Nanobody design against a bacterial abortive phage infection protein

Target sequence: MNKELIEFASEHNGVITSRDVTHIGIPRVYLTRMVESGELNRVQSGVYVLPGTVLDEFAEIHFRCPKGVYSHGTALYLHDLSDRTPLKYTVTLPSSYNATHLLSVENLEIKKSIPVIYAAGITTIASPNGFIVPVYNIEKSICDVVRNKDKMDYQVVTDALKSFSKRPDKNLTRLMEYAKMLRIESAIRTYFEVLL

Starting nanobody: QVQLQESGGGLVQAGGSLRLSCAASGSFYEIFMMGWYRQAPGKQRELVAAIFEDGIPAYANSVKGRFTISRDNAANTVYLQMNSLKPEDTAVYYCNVIVERRAGFLADYWGQGTQVTVSS

Predicted structure:
């Protein structure tokens, strides 16, 4: 038993990774030994949990795709701007990023964007089981959805815009900055004119 | 905590060159992305260039061919070589990094800004 690893995992929702162990300065062989003894379960390559810890799908996908930022309909769900549980989890990656190792993940939808757009609006949110995952802020998420509206259910888009308009934490200046970057200012203005 | 130290700004004549640098220090696992934003008086902050941990860069259209971004992963430092400077490049330049502070936790940090002034 390595007490420091158990304490670390307990402080991080029952999760410890090979990178955590390297950063702490403990030999990785302790992970192997603790799995053999039943003190940890290996749930993915380099990802270990305490017994009784269960990753939700948001956390599972995040550990498979750590640079992916939850976007579009998935970001709407995480922000409570949509009540639809995602059928596929949508992440955005930079267009230059090699994602070939992710093509086999069946419940994952990958969007690509140029790096300057990818970088704008990154934040974090707690998944349903409390795991911290990257997500675009509400303003960027609305813009993504409006830009992608032809591939989305119209009701999902309009409901998200209505919910966003009622949020006290919304930042309309930031929204319009992202809308300009994505070249959808007129679409955004039209939706907000209807919702007044 | 992550701290950013920017340097290299100043006054230069049109057609001249400047090199900005930004060194990141503190507690983090990895710097996923480093970049430069700029803000001219009366304008919104805009991205100038970014570079990922694998060395792949991205540039705003207005600076392509004139600016080169690079990073030294061992020193956690990003550089912006700015050549053929124009008066339109006059702005405060801000370093921005996206770090993985621990597994699965991305956070962004901003420098205090450095003035670049290009005289005609």
């Amino acid at each position: 038993m390595n007490k420091e690893l158990i304490e670390f995992a307990s402080e991080h929702n029952g999760v410890i990774t090979s990178r955590d162990v390297t950063h702490i300065g403990i030999p990785r062989v302790y992970l192997t030994r603790m799995v053999e003894s039943g003190e940890l379960n290996r749930v993915q390559s380099g990802v270990y949990v305490l017994p009784g810890t269960v990753l939700d799908e948001f956390a599972e996908i995040h550990f498979r795709c750590p640079k992916g930022v939850y976007s579009h309909g998935t970001a709407l769900y995480l922000h409570d701007l949509s009540d639809r549980t995602p059928l596929k989890y949508t992440v955005t990656l930079p267009s230059s990023y090699n994602a070939t190792h992710l093509l086999s993940v069946e419940n994952l939808e990958i969007k690509k964007s140029i790096p300057v757009i990818y970088a704008a609006g990154i934040t974090t949110i707690a998944s349903p089981n409390g795991f911290i995952v990257p997500v675009y802020n509400i303003e960027k998420s609305i813009c993504d959805v409006v830009r992608n509206k032809d591939k989305m259910d119209y009701q999902v888009v309009t409901d998200a815009l209505k919910s966003f308009s009622k949020r006290p934490d919304k930042n309309l200046t930031r929204l319009m900055e992202y809308a300009k970057m994505l070249r959808i200012e007129s679409a955004i203005r039209t939706y907000f004119e209807v919702l007044l | 905590q992550v701290q950013l130290q920017e340097s290299g700004g100043g006054l230069v004549q049109a057609g001249g060159s400047l090199r900005l640098s930004c060194a990141a220090s503190g507690s983090f696992y990895e710097i996923f992305m480093m970049g430069w934003y700029r803000q001219a008086p009366g304008k919104q902050r805009e991205l100038v260039a970014a570079i990922f941990e694998d060395g792949i860069p991205a540039y705003a259209n207005s600076v392509k061919g004139r600016f080169t971004i690079s990073r030294d992963n061992a020193a956690n430092t990003v550089y912006l070589q700015m050549n053929s400077l124009k008066p339109e490049d006059t702005a405060v330049y801000y370093c921005n990094v996206i770090v993985e502070r621990r597994a699965g936790f991305l956070a962004d940090y901003w420098g205090q800004g450095t003035q670049v002034t290009v005289s005609s």

The site includes a target helix bearing Arg19, Asp20 and His23, which the binder meets with Tyr29, Glu30 and Glu100. The binder's Phe32, Met33, Leu47, Phe52 and Ala58 cover a largely nonpolar patch around target Pro115 to Ala119, while CDR3 reaches target His12, His62, Ile122, Ile132 and Pro134. Residues are numbered sequentially along each chain, without an antibody scheme. All structures and binding effects here are computed, not measured.

Round 1. The variant with glutamate 30 to threonine, glutamate 53 to leucine and aspartate 108 to threonine has lower predicted affinity than the start. Glu30 in CDR1 had a salt bridge to target Arg19, Glu53 grazed target Lys67, and Asp108 had no stable partner. The variant cannot be placed reliably. Removing acids near basic residues may be the cost, but the three changes cannot be separated.

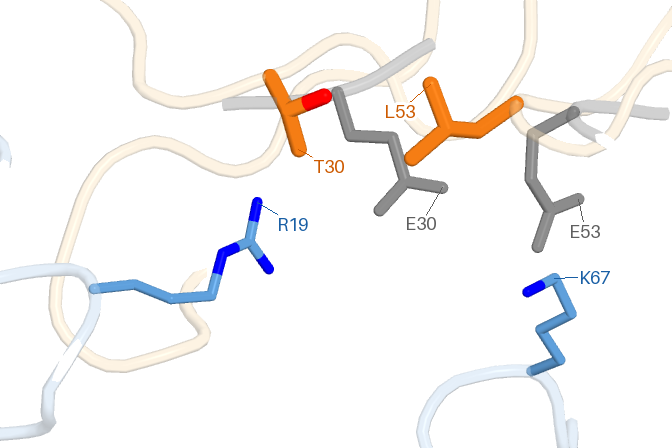
Glutamate 30 to threonine and glutamate 53 to leucine near Arg19 and Lys67, with old side chains gray, new ones orange and target residues blue. These views use one predicted model apiece and draw its polar contacts as dashes; the text counts only contacts that most of the models share.

Round 2. With phenylalanine 105 to leucine, the binder should bind less tightly than the working design. The CDR3 ring lay against target Ile132. Leucine may fit that nonpolar surface less well, though the new complex is too uncertain to show it.

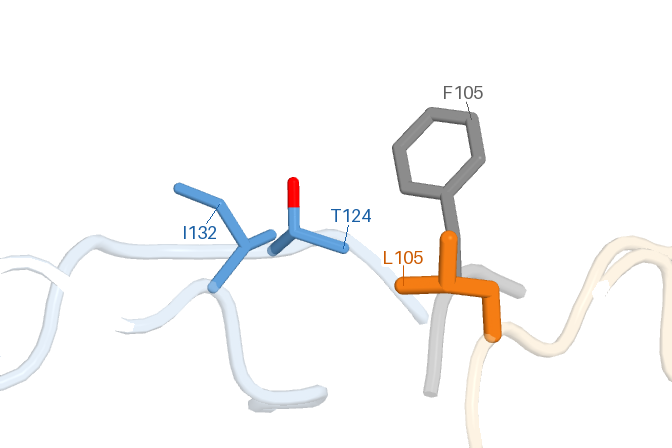
Phenylalanine 105 to leucine, with target Thr124 and Ile132.

Round 3. Tyrosine 29 to alanine with phenylalanine 32 to tyrosine greatly weakens the modelled interface. Tyr29 covered target Arg19, Asp20 and His23 and hydrogen-bonded to Asp20, while Phe32 rested on target Lys67 and Tyr118. No dependable binding geometry emerges, so either the lost ring or the added hydroxyl in CDR1 could be responsible.

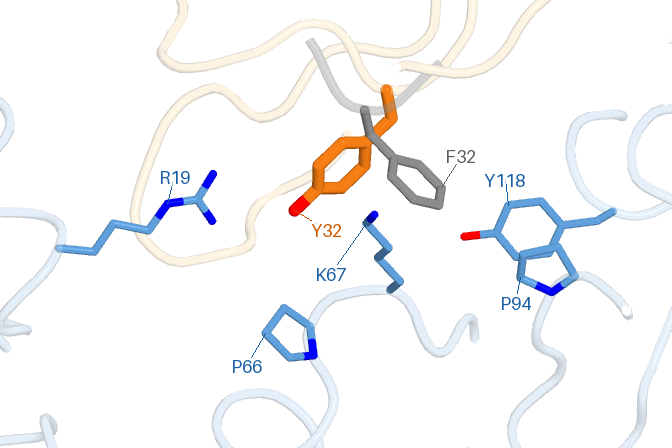
Phenylalanine 32 to tyrosine among target Arg19, Pro66, Lys67, Pro94 and Tyr118.

Round 4. With glutamate 30 to aspartate, isoleucine 56 to leucine and arginine 102 to tyrosine, the predicted complex strengthens greatly. Asp30 keeps the salt bridge to target Arg19. In CDR2, Leu56 settles against target Pro115, where isoleucine only brushed Ser96. Tyr102 gives up arginine's hydrogen bond to target His12 but lies against Phe8, His12 and His23, a ring-rich setting that plausibly suits an aromatic. The credit belongs to the set, and all three enter the working design.

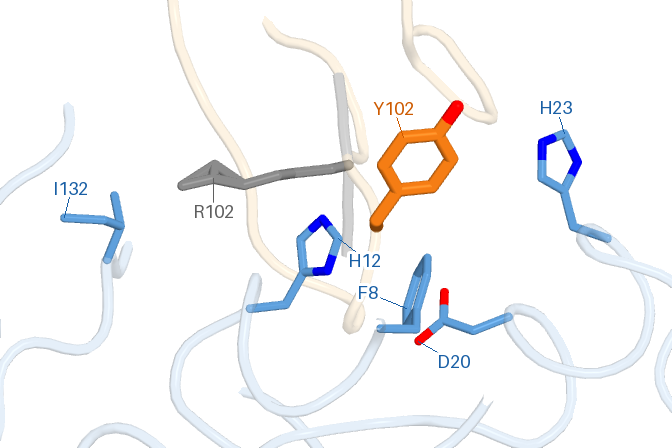
Arginine 102 to tyrosine, with target Phe8, His12, Asp20, His23 and Ile132.

Round 5. Were the binder to take on aspartate 30 to glutamate and alanine 107 to proline, the expected result would be a loss of binding. The longer acid only skims target Arg19, losing the salt bridge, and Pro107 loses alanine's faint contact with target Thr124. Proline also restricts the CDR3 backbone, so either change could matter.

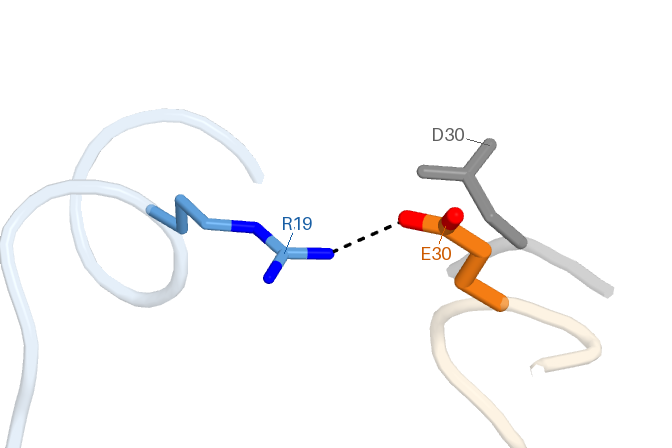
Aspartate 30 to glutamate beside target Arg19.

Round 6. For leucine 56 to valine, alanine 103 to methionine and leucine 106 to asparagine, computed affinity comes out far behind the working design. Leu56 and Leu106 rested on target Pro115 and Pro134 respectively, and Ala103 touched target Val15 while its backbone bonded to Asp20. The variant finds no trustworthy placement. Shorter reach at 56, crowding at 103 and polarity at 106 are all possible causes.

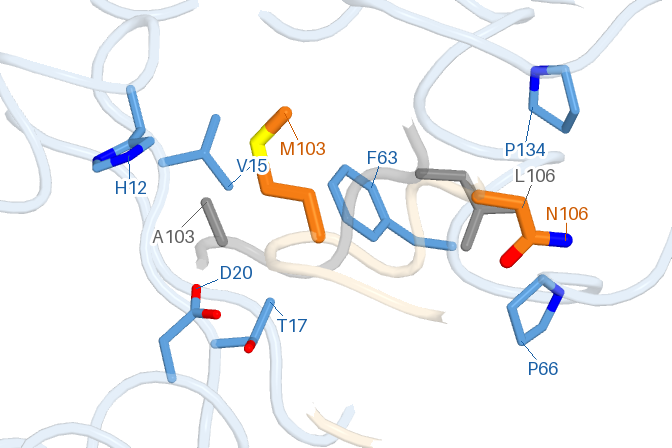
Alanine 103 to methionine and leucine 106 to asparagine, with target His12, Val15, Asp20 and Pro134.

Round 7. Glycine 104 to glutamate is predicted to be an affinity-reducing change. The CDR3 backbone still hydrogen-bonds to target His62, and the new side chain meets target Phe63 and Pro66. Elsewhere, however, target Arg19 loses its contact with binder Tyr29 and its salt bridge to binder Asp30. Making room for a side chain here seems to disturb the fit of CDR1.

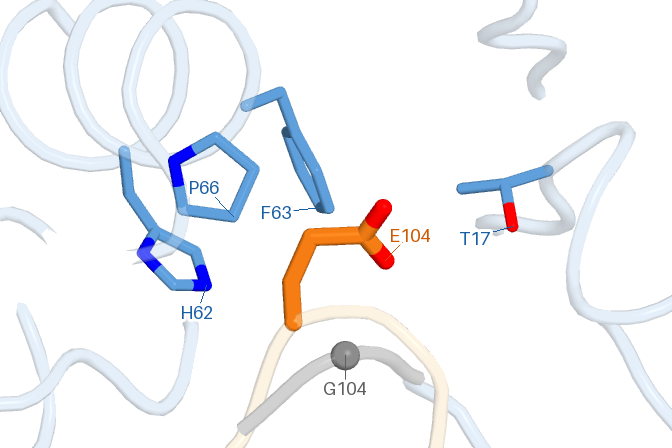
Glycine 104 to glutamate near target Thr17, His62, Phe63 and Pro66, with the old binder overlaid on the new pose.

Round 8. The binder with glycine 104 to lysine and aspartate 108 to serine should bind less avidly than the working design. Lys104 keeps the bond to target His62, leans on Phe63 and bonds to its backbone. Ser108 loses aspartate's light touch on target Thr123 and Thr124. Again, added contacts at 104 bring no net benefit, though the serine may contribute to the loss.

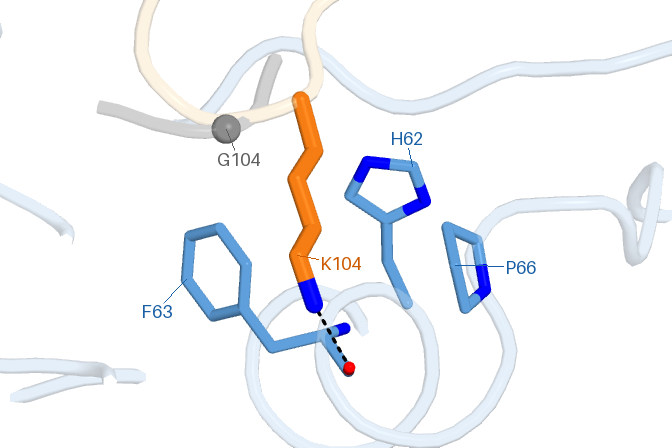
Glycine 104 to lysine, with target His62, Phe63 and Pro66.

Round 9. The model says alanine 50 to leucine with glycine 104 to threonine weakens the interface sharply. In CDR2, Leu50 reaches target Pro115, where alanine grazed Ala119. Thr104 retains its backbone bond and presses on target His62 and Phe63. The binder shifts: its Ala103 gains target Thr17, but Ala58 leaves target Val116 and Tyr102 leaves target Phe8. Extra bulk at either position may push it out of register.

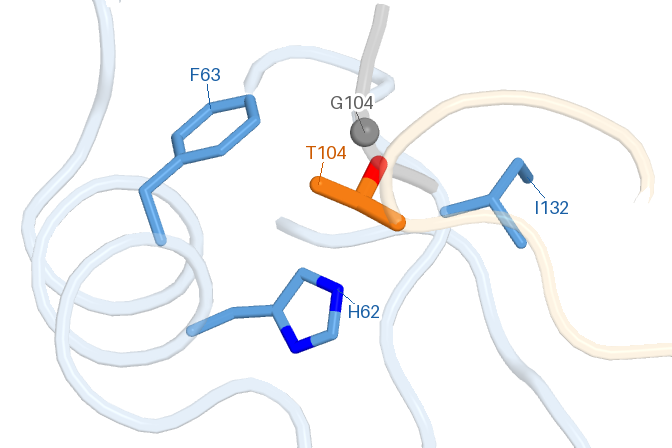
Glycine 104 to threonine, with target His62, Phe63 and Ile132.

Round 10. Owing to aspartate 30 to glutamate, alanine 58 to valine and glutamate 100 to serine, the computed complex weakens greatly. Glu30 does form a salt bridge with target Arg19 here, Val58 keeps alanine's contacts with target Pro115 and Val116, and binder Arg45 gains a backbone hydrogen bond to target Glu177. Ser100, however, cannot replace glutamate's salt bridge to Arg19. That is the likeliest cause, although it is not tested alone.

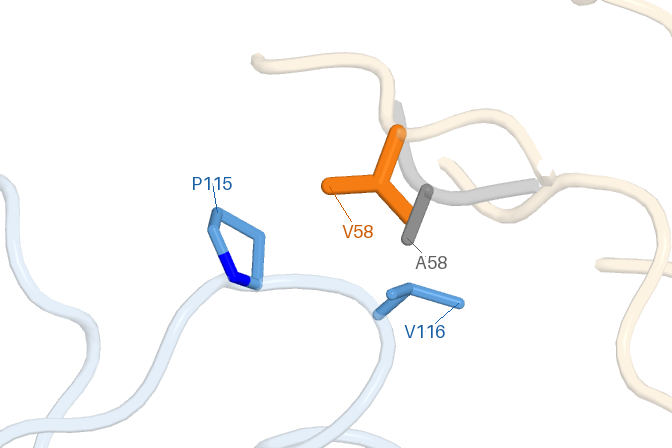
Alanine 58 to valine beside target Pro115 and Val116.

Round 11. Changing alanine 103 to glycine would bring a predicted improvement in binding. The contact with target Val15 disappears, while the backbone hydrogen bond to target Asp20 stays. The contacts alone do not explain the gain, but glycine may let the CDR3 tip bend with less strain. Gly103 joins the working design.

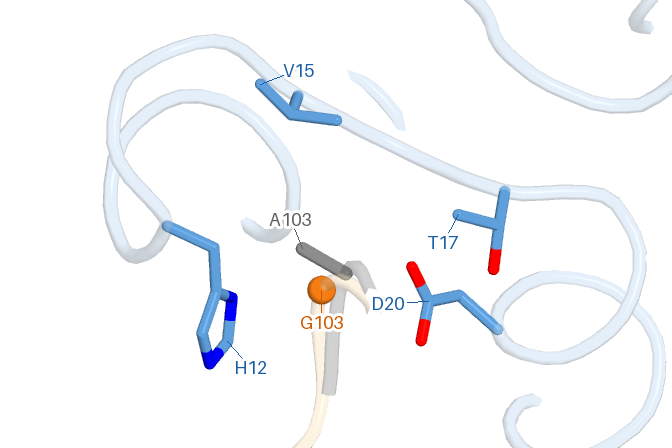
Alanine 103 to glycine, with target His12, Val15, Thr17 and Asp20.

Round 12. For phenylalanine 105 to leucine on this background, predicted affinity falls far behind. The ring now sits among target Ala59, His62, Phe63 and Phe131, whereas leucine reaches only Ile132. Binder Phe52 also loses target Ala119, and binder Tyr102 loses target His23. Leucine appears to seat CDR3 poorly, with effects across the interface.

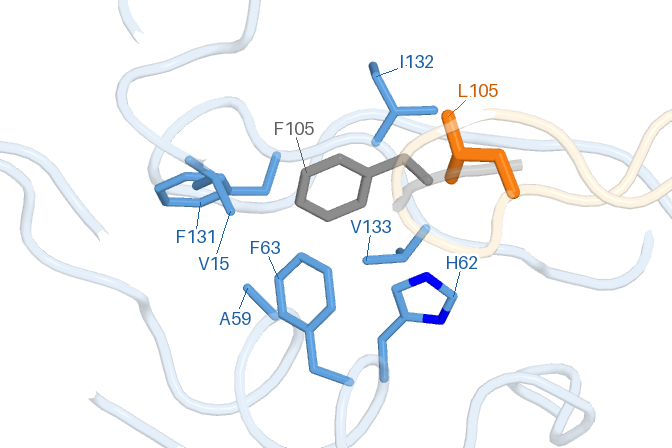
Phenylalanine 105 to leucine among target Ala59, His62, Phe63, Phe131 and Ile132.

Round 13. The variant with phenylalanine 32 to leucine and aspartate 108 to serine has much lower modelled affinity. Leu32 loses the ring's contacts with target Lys67 and Tyr118. Asp108 had come to hydrogen-bond with target Thr123 and Thr124, whose hydroxyls suit a carboxylate, and serine merely brushes Ile122. Binder Tyr37 gains a bond to the backbone of target Ala119, but Phe52 loses that residue. Both changes remove contacts, so either may account for the drop.

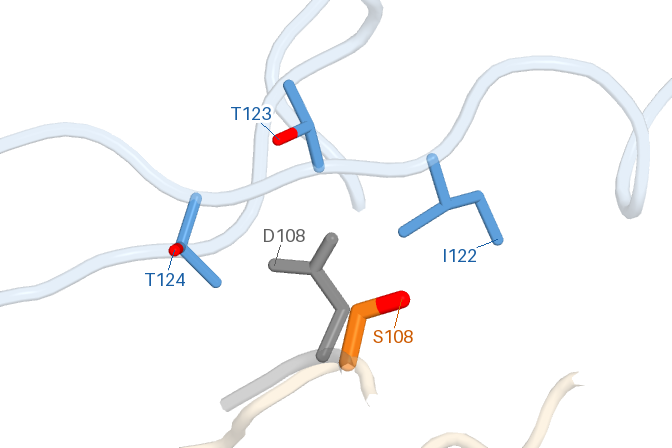
Aspartate 108 to serine beside target Ile122, Thr123 and Thr124.

Round 14. With glycine 104 to asparagine and phenylalanine 105 to leucine, the binder should bind far more weakly. Asn104 trades the backbone bond with target His62 for contact with Pro66, and Leu105 leaves the ring's pocket for target Ile132 and Val133. The binder moves: Gly103 takes over the His62 bond, Ile98 meets target Ala119 and Glu100 pairs with target Lys67. Meanwhile Met33, Tyr37 and Gln44 lose target Ile122, Gly121 and Asn171 respectively. Leucine alone was already costly, so asparagine's share is unclear.

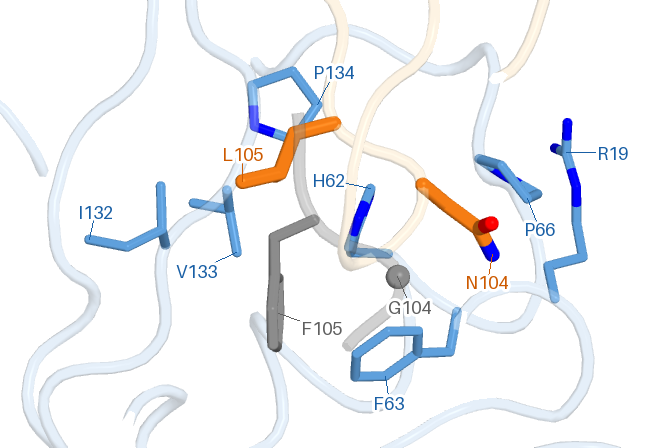
Glycine 104 to asparagine and phenylalanine 105 to leucine, with target His62, Phe63, Pro66, Ile132 and Val133.

Round 15. Tyrosine 29 to serine with proline 57 to isoleucine strengthens the modelled interface. Ser29 gives up target Arg19 and Asp20 but stays against His23, adding a backbone hydrogen bond. Ile57 lightly touches target Pro115, where proline had no lasting contact. Binder Phe32 leaves target Lys67 and Tyr118, and Met33 leaves Ala119, while Phe52 gains target Ile122 and Asp54 forms a salt bridge with Lys67. A smaller residue at 29 or a freer backbone at 57 may let CDR2 settle closer. Both changes are carried forward.

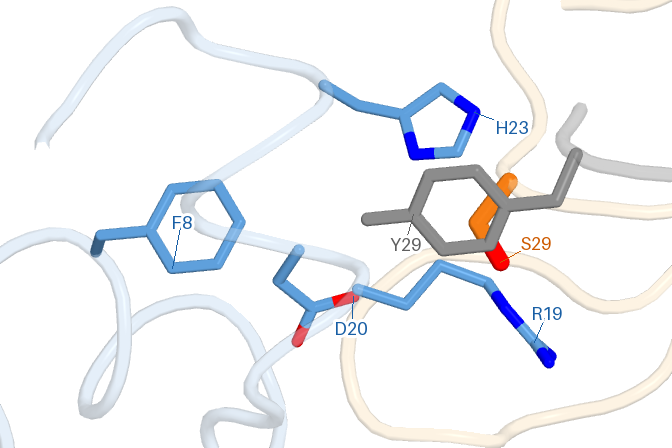
Tyrosine 29 to serine, with target Phe8, Arg19, Asp20 and His23.

Round 16. With phenylalanine 105 to isoleucine, the predicted complex stays about as strong as before. In this working design the ring touches target His12, Asn13, Phe131 and Ile132, and isoleucine keeps only Ile132. The contacts do not explain why isoleucine is tolerated when leucine was not; branching or the changed background may matter. Phe105 stays.

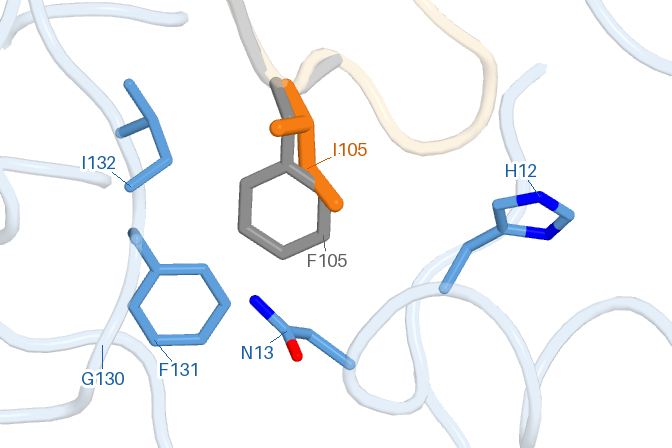
Phenylalanine 105 to isoleucine, with target His12, Asn13, Gly130, Phe131 and Ile132.

The best design overall comes from round 15 and carries Ser29, Asp30, Leu56, Ile57, Tyr102 and Gly103. It is predicted to bind far better than the start, with a confidently modelled interface.

Final nanobody: QVQLQESGGGLVQAGGSLRLSCAASGSFSDIFMMGWYRQAPGKQRELVAAIFEDGLIAYANSVKGRFTISRDNAANTVYLQMNSLKPEDTAVYYCNVIVERYGGFLADYWGQGTQVTVSS

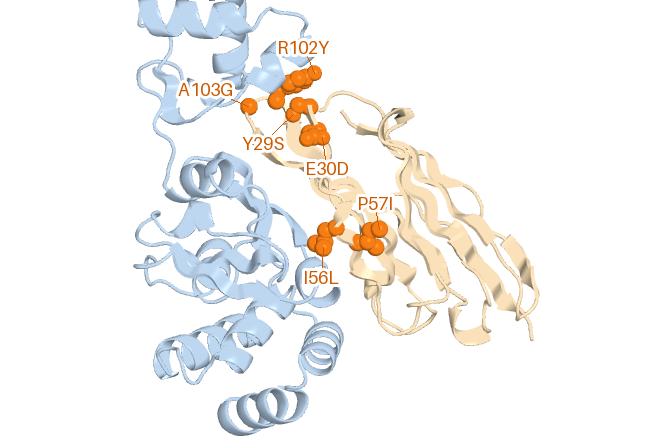
The final complex, with the target pale blue, the binder pale orange and the side chains that differ from the start as orange spheres.

The predictions favor acids facing the target's basic residues: binder Asp30 and Glu100 at Arg19, and Asp54 at Lys67. They favor nonpolar side chains on the patch from target Pro115 to Ile122, supplied by binder Phe32, Leu47, Phe52, Leu56, Ala58 and Ile98. Position 29 needs no ring, since serine serves at target His23 when paired with Ile57.

In CDR3, they favor Tyr102 among target Phe8, His12 and His23, followed by glycines at 103 and 104. Position 105 takes phenylalanine, or isoleucine on the final background, near target Ile132. Leu106 covers target Pro134, and Asp108 bonds to target Thr123.

The clearest things to avoid are leucine at 105 and a side chain at 104, where every replacement accompanies weaker predicted binding even when it adds contacts. Removing the acids at 30, 100 or 108, replacing Phe32, or putting a polar residue at 106 also looks unfavorable, though that evidence comes only from combined changes.